The starting design was a 70-residue helical minibinder modelled against the mobilization protein BmgB from Bacteroidales.

Target sequence: MKTIKNRNENGRPKKEAIDRWQYRASIKLGLIEYKALLRNASTAGLTISEYIRSALRNSTVKERLTTTHLQLITKLTGMANNLNQIAKRANQAGYFAAKTESETLAKEIDNVIKSIENGA

Starting binder sequence: MDYFEEALEEVARKFRRKGYSDEEFLLFAYRFFRDYIRSNLDFLREGGRPSPRAWQAFQRDLVRRYLARV

Here is the predicted structure of the unmutated complex.
Amino acid sequence: MKTIKNRNENGRPKKEAIDRWQYRASIKLGLIEYKALLRNASTAGLTISEYIRSALRNSTVKERLTTTHLQLITKLTGMANNLNQIAKRANQAGYFAAKTESETLAKEIDNVIKSIENGA
Amino acid sequence: MDYFEEALEEVARKFRRKGYSDEEFLLFAYRFFRDYIRSNLDFLREGGRPSPRAWQAFQRDLVRRYLARV
Repeated sequence: MKTIKNRNENGRPKKEAIDRWQYRASIKLGLIEYKALLRNASTAGLTISEYIRSALRNSTVKERLTTTHLQLITKLTGMANNLNQIAKRANQAGYFAAKTESETLAKEIDNVIKSIENGA
Repeated sequence: MDYFEEALEEVARKFRRKGYSDEEFLLFAYRFFRDYIRSNLDFLREGGRPSPRAWQAFQRDLVRRYLARV
């Protein structure tokens, strides 16, 4: 977002070369959300733009997919149990019996990591 | 594997106190579990035999190192 309220060269505000607010983003808000934004900015003593920049700098977006996160934690716990079974078989049948199963499990983990990274 | 689950819960609490997102926690947990698998393979390759006591000591050491990174 770039503002031009400053202005001018007779009393130029200039820092145009250093104006780091050069990118614009636009959002649409519902009425309740918009009124909350106005109220929160006013309470903080900030313009709407100042409030939004401050909120972005200081906040963490909470993931809305809490059920998905619980499923991923449950999946991780199941993979840990599979590793215990692989270790038991390795103790009985040796390293090579466990190697393929452990590499398969590691590959499944890589797929989950890629899925999380891509926002799936 | 009750000990690993307890460690995951403790790591999750620590991540939330430091302000990391749940997604950041999940990426960390899955990446560390992959390293955990490789460490277990190395233990077995080197002739390690899991008595319950030795296996638990090995896992506790790995989890302590894991928690120290958080």

The binder's second helix lay along a largely hydrophobic, helical surface of the target. Binder Tyr30, Phe33 and Ile37 covered a strip including target Leu76, Leu83 and Ile109, while binder Arg31 and Arg34 formed salt bridges with target Glu117 and Asp110, respectively. All structures and binding effects described here were computed, not measured. Each trial was compared with the reference, the best design up to that point.

## Trial 1

S21M+R31F was predicted to impair binding severely, leaving no reliable pose. Binder Ser21 had made no lasting contact, whereas Arg31 had rested on target Ile113 and paired with Glu117. Phenylalanine cannot form that salt bridge, which may explain the decline.

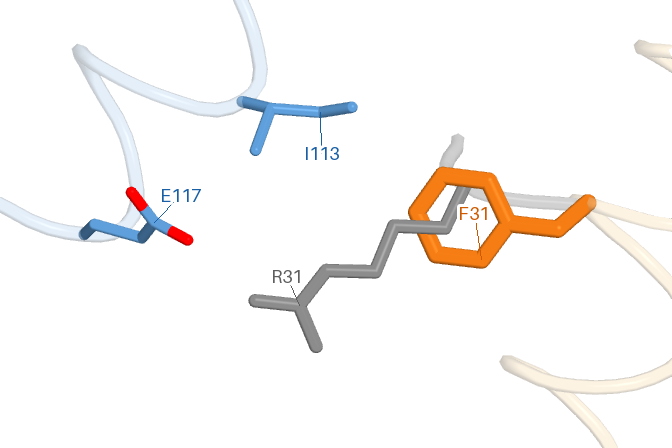
R31F overlaid on the reference pose near target Ile113 and Glu117, with the old side chain gray, the new one orange and target residues blue. Each close-up shows one of several predicted models, with close polar atoms joined by dashes; a bond that most other predictions lack is treated as absent in the text.

## Trial 2

S21D+R34E was predicted to be probably damaging. Binder position 21 stayed off the interface. Glu34 still touched target Ile109 but lost Ile113 and brought a negative charge close to Asp110, and the pose shifted. Attraction had plausibly turned into repulsion.

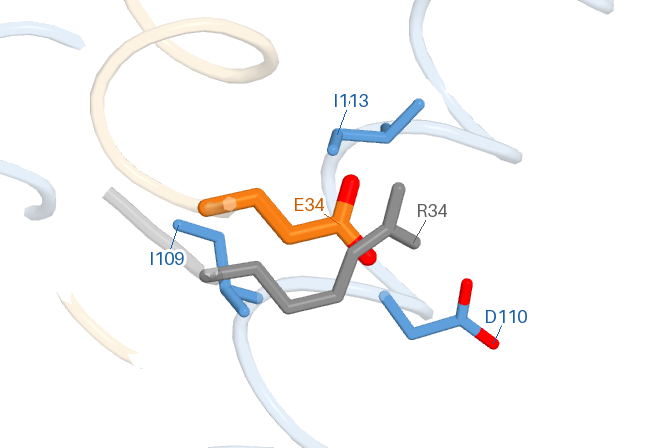
R34E with target Ile109, Asp110 and Ile113.

## Trial 3

Y30P+F33L was predicted to impair binding, and the complex could not be placed with confidence. Binder Tyr30 had hydrogen-bonded to the target backbone at Leu72 and Leu76 amid extensive packing, and Phe33 had covered the adjoining patch. Proline lacks both ring and hydroxyl of tyrosine and disrupts helices, making it the likelier cause.

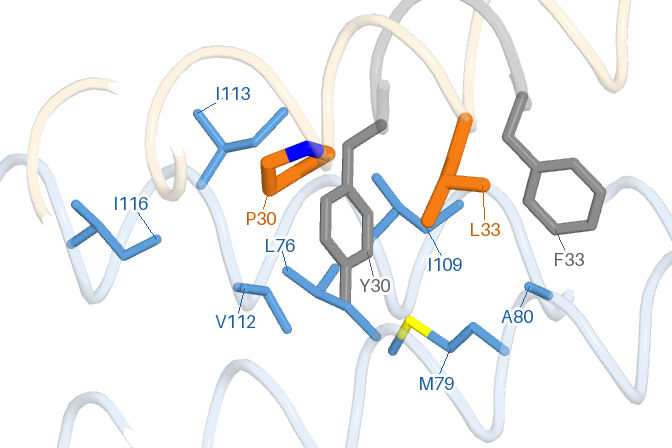
Y30P+F33L with target Leu76, Met79, Ile109 and Ile113.

## Trial 4

L26V+L27F+R45H was predicted to be damaging, with no dependable pose. Binder Leu26 had contacted target His69 and Leu72, Leu27 had met target Ile116 and Glu117, and Arg45 had hydrogen-bonded to target Tyr95. With three contact sites altered, none could be singled out.

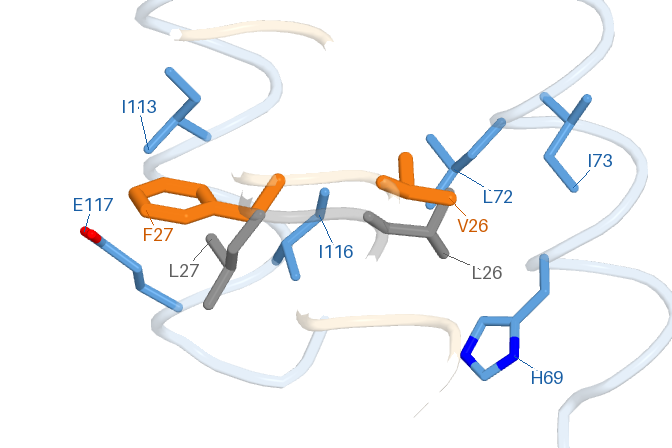
L26V+L27F overlaid on the reference pose near target His69, Leu72, Ile116 and Glu117.

## Trial 5

For A29H+Y30W, the prediction was severely impaired binding and an uncertain pose. Binder Ala29 had only grazed target Leu76. Tryptophan at position 30 remains aromatic, but it is bulkier and has no hydroxyl, so it may have fitted the tyrosine's site poorly.

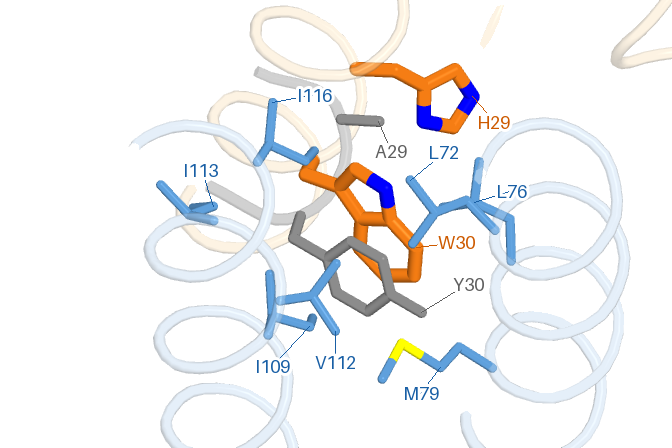
A29H+Y30W with target Leu72, Leu76, Met79 and Ile113.

## Trial 6

A29I was predicted to be neutral and was not retained. Like alanine, binder Ile29 merely brushed target Leu76. The pose shifted, with binder Leu27 gaining target Ile113 while Phe4 and Leu8 lost their packing, so the added bulk brought no net benefit.

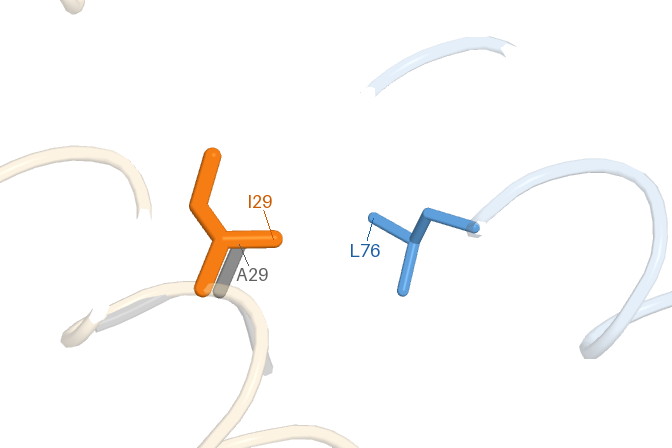
A29I beside target Leu76.

## Trial 7

G19D+I37K+R49K was predicted to be highly damaging and yielded no trustworthy pose. Binder Gly19 and Arg49 had made little or no contact, but Ile37 had nestled against target Leu83, Ser102 and Leu105. A charge in that mostly nonpolar site was the most plausible problem.

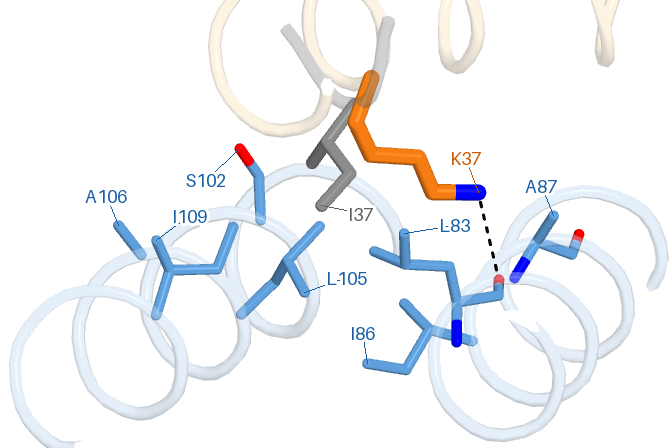
I37K with target Leu83, Ser102 and Leu105.

## Trial 8

D22I+A29G was predicted to improve binding and became the reference. Binder Asp22 had touched only target His69, whereas Ile22 also reached Glu63, Leu65 and Ile73 and hydrogen-bonded to Glu63 through its backbone. Binder Gly29 remained marginal at target Leu76. The broader packing may have helped, although neither mutation was tested alone.

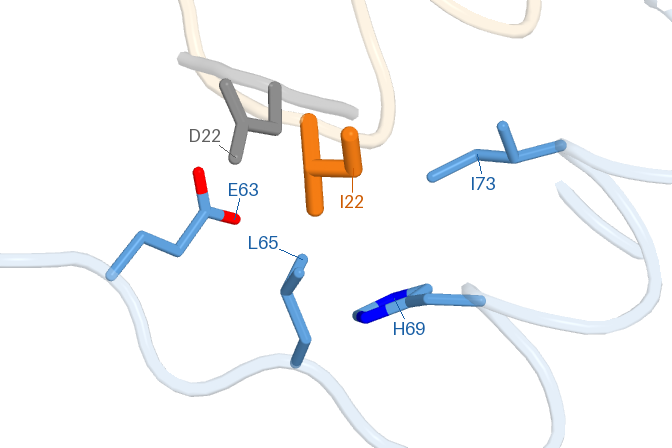
D22I with target Glu63, Leu65, His69 and Ile73.

## Trial 9

L27Y+G29M+R31F was predicted to impair binding greatly, and no clear pose emerged. Binder Leu27 had lain against target Ile113, Ile116 and Glu117, while Gly29 had scarcely touched the target. As in trial 1, Phe31 removed the salt bridge to target Glu117, suggesting a shared cause.

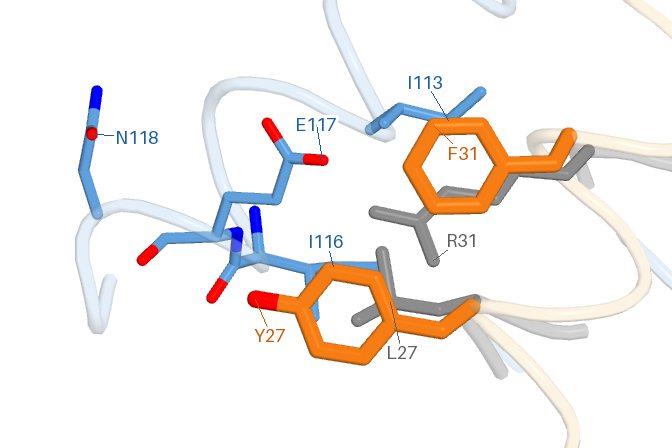
L27Y+R31F overlaid on the reference pose near target Ile113, Ile116 and Glu117.

## Trial 10

I22D+I37L was predicted to leave binding about the same, so the reference stood. Binder Asp22 exchanged the isoleucine's contacts for hydrogen bonds to target Thr66 and Thr68. Leu37 kept target Leu83 and Leu105 and traded Ser102 for Ala106. Isoleucine therefore seemed dispensable at both positions in this combination.

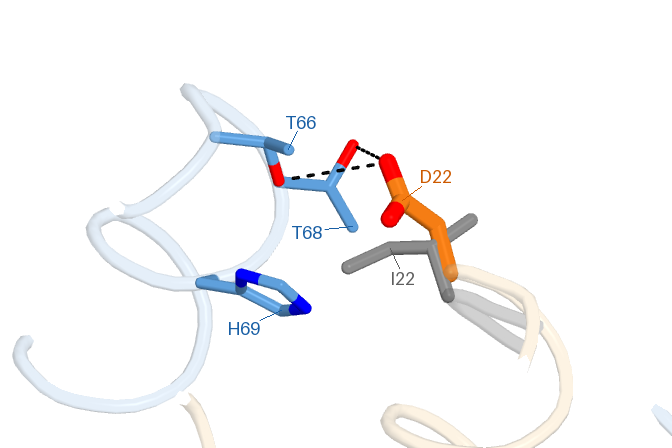
I22D with target Thr66, Thr68 and His69, the old binder overlaid on the new pose.

## Trial 11

Y30E+F58L was predicted to be severely damaging, with the pose unresolved. Binder Phe58 had lacked a stable target contact. Glutamate at position 30, however, introduced a charge where the ring had lain among target Leu76, Ile109 and Ile113, and burying it would probably be costly.

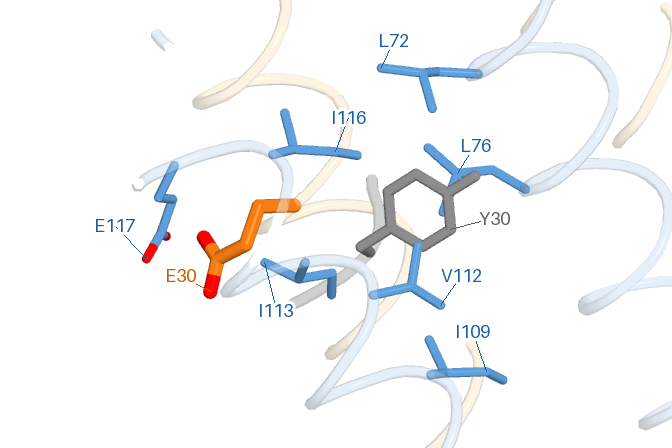
Y30E with target Leu76, Ile109, Val112 and Ile113.

## Trial 12

A12R+F33L+W55V was predicted to be advantageous and was adopted as the reference. Binder Leu33 kept the phenylalanine's contacts with target Leu76 and Met79 and added Leu83 and Ile109, perhaps because a flexible aliphatic chain fitted better. Binder Arg12 came within slight reach of target Leu65, and Val55 gave up the tryptophan's packing on target Ala87, only grazing Asn91. The gain could not be apportioned, but it pointed further to proline as the problem in trial 3.

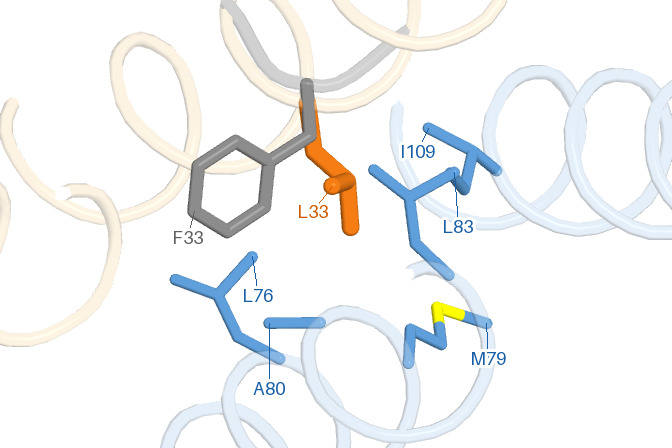
F33L with target Leu76, Met79, Leu83 and Ile109.

## Trial 13

With Y30K+R49L+P50L, binding was predicted to be greatly impaired, and no convincing pose remained. Binder Arg49 had hydrogen-bonded to the backbone of target Ala93, which leucine's side chain cannot do, and Pro50 had skimmed target Asn91. Lys30 again put a charge in the tyrosine's hydrophobic site, a likely contributor.

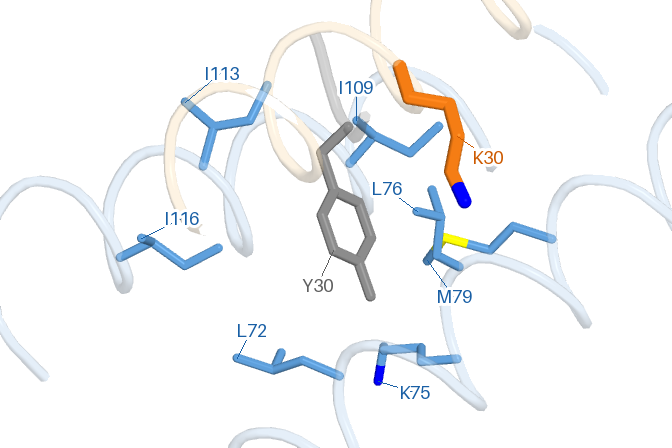
Y30K overlaid on the reference pose near target Leu76, Met79, Ile109 and Ile113.

## Trial 14

N40F was predicted to improve binding greatly and became the reference. Binder Asn40 had made no persistent contact, whereas Phe40 packed on target Ala87. The small alanine presumably left room for a ring to cover exposed nonpolar surface. Binder Arg49 also gained packing on target Asn91 and a hydrogen bond to the Ala90 backbone.

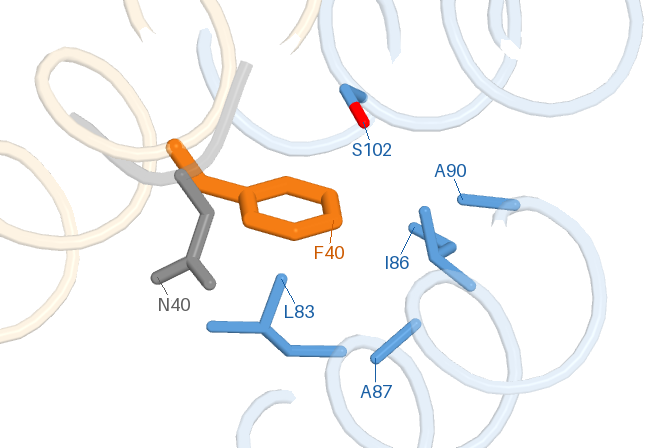
N40F with target Leu83, Ile86, Ala87 and Ala90.

## Trial 15

F4L+Y30L+Y36F was predicted to be damaging. Binder Leu4 and Phe36 preserved contacts with target Ala80 and Leu83, respectively. Leu30 retained some packing but lost both hydrogen bonds to the target backbone, along with contacts to Leu72, Met79 and Ile116. Hydrophobicity alone seemed insufficient there.

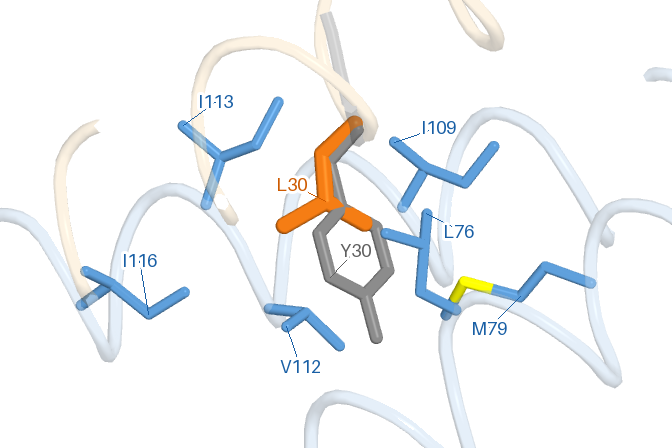
Y30L with target Leu76, Ile109, Val112 and Ile113, the old binder overlaid on the new pose.

## Trial 16

L27V+R31W+R34K was predicted to impair binding severely. Of the leucine's three target partners, binder Val27 kept only Ile116. Trp31 lost the salt bridge to target Glu117 and hardly reached Ile113, and the pose shifted. Lys34 still paired with target Asp110, so the losses at binder positions 27 and 31 probably mattered more.

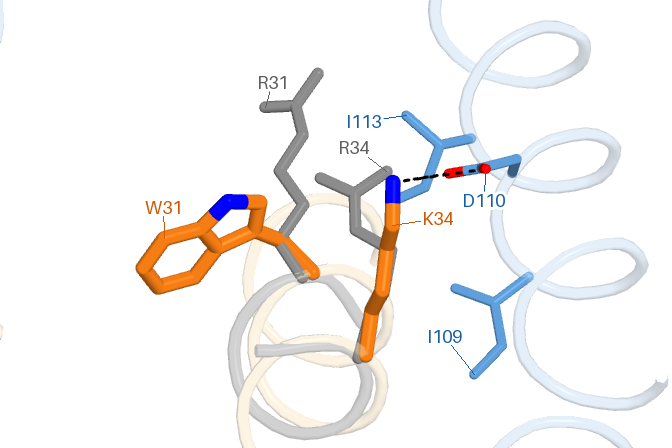
R31W+R34K with target Ile109, Asp110 and Ile113, the old binder overlaid on the new pose.

## Trial 17

Y30I+R49K was predicted to impair binding. Binder Ile30 held much of the hydrophobic patch but lost target Leu72, Ile116 and the backbone hydrogen bonds. Lys49 still touched target Asn91, without the arginine's hydrogen bonds to the backbone from Ala90 to Gln92. Either loss could have contributed.

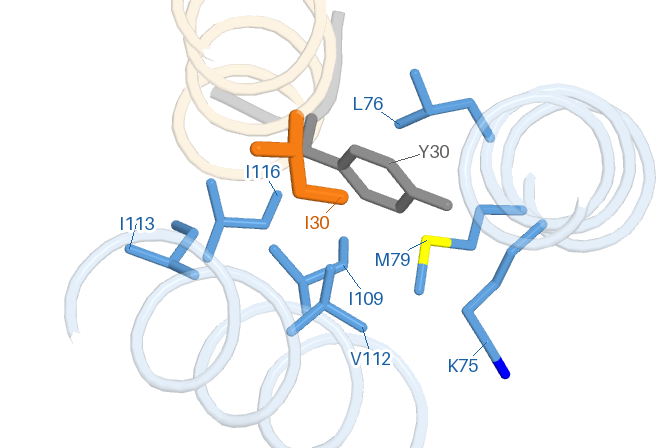
Y30I with target Leu76, Met79, Ile109 and Ile113.

## Trial 18

M1D+D2N+Y36F was predicted to be tolerated without benefit and was not kept. Binder positions 1 and 2 had been off the interface, and only Asp1 gained a faint contact, with target Asn81. Phe36 touched target Leu83 more lightly than tyrosine had, suggesting that this hydroxyl mattered little.

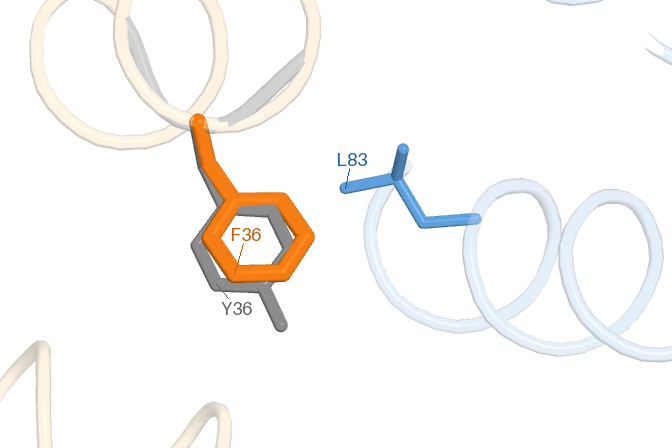
Y36F beside target Leu83.

## Trial 19

P52L was predicted to have little effect on binding, and the reference was unchanged. Proline and leucine both only skimmed target Asn91, consistent with a peripheral binder position.

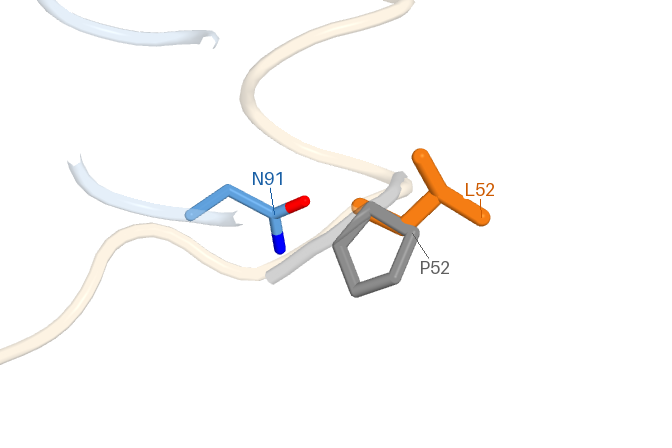
P52L beside target Asn91.

## The resulting design and the target's preferences

The best design came from trial 14 and carried A12R+D22I+A29G+F33L+N40F+W55V. It was predicted to bind far better than the starting design, with a confidently modelled interface.

Final binder sequence: MDYFEEALEEVRRKFRRKGYSIEEFLLFGYRFLRDYIRSFLDFLREGGRPSPRAVQAFQRDLVRRYLARV

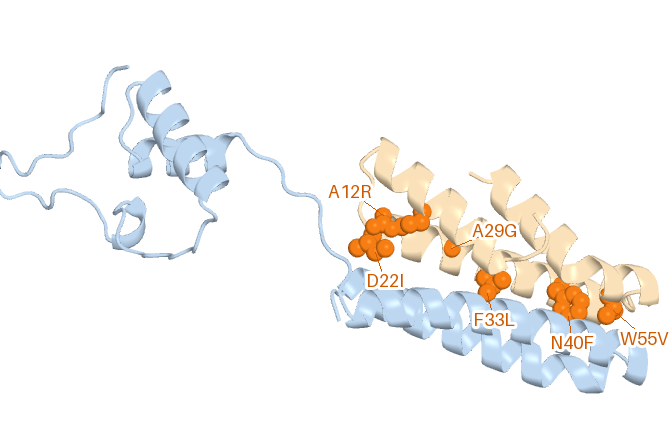
The final complex, with the target pale blue, the binder pale orange and side chains differing from the start shown as orange spheres.

The predictions favored a binder helix that covered the target's hydrophobic strip, centered on tyrosine at position 30. Its ring packed among target Leu76, Ile109 and Ile113 while its hydroxyl could reach the backbone. Every variant replacing it fared worse, though all carried other mutations. Leucine suited binder position 33, and isoleucine or leucine suited position 37, both facing the nonpolar surface from target Leu76 to Leu105. Phenylalanine at binder position 40, over target Ala87, gave the only gain traceable to one mutation.

Along the edges, the predictions favored binder Arg31 opposite target Glu117, a positive residue at position 34 opposite target Asp110, leucines at positions 26 and 27, and Arg49 against the target backbone near Asn91. Binder positions 22, 29, 36 and 52 allowed some variation. The changes to avoid, as inferred from combined mutations, were charges at binder positions 30 and 37, proline or any other replacement tried for Tyr30, aromatic residues at position 31, and an acidic residue facing target Asp110.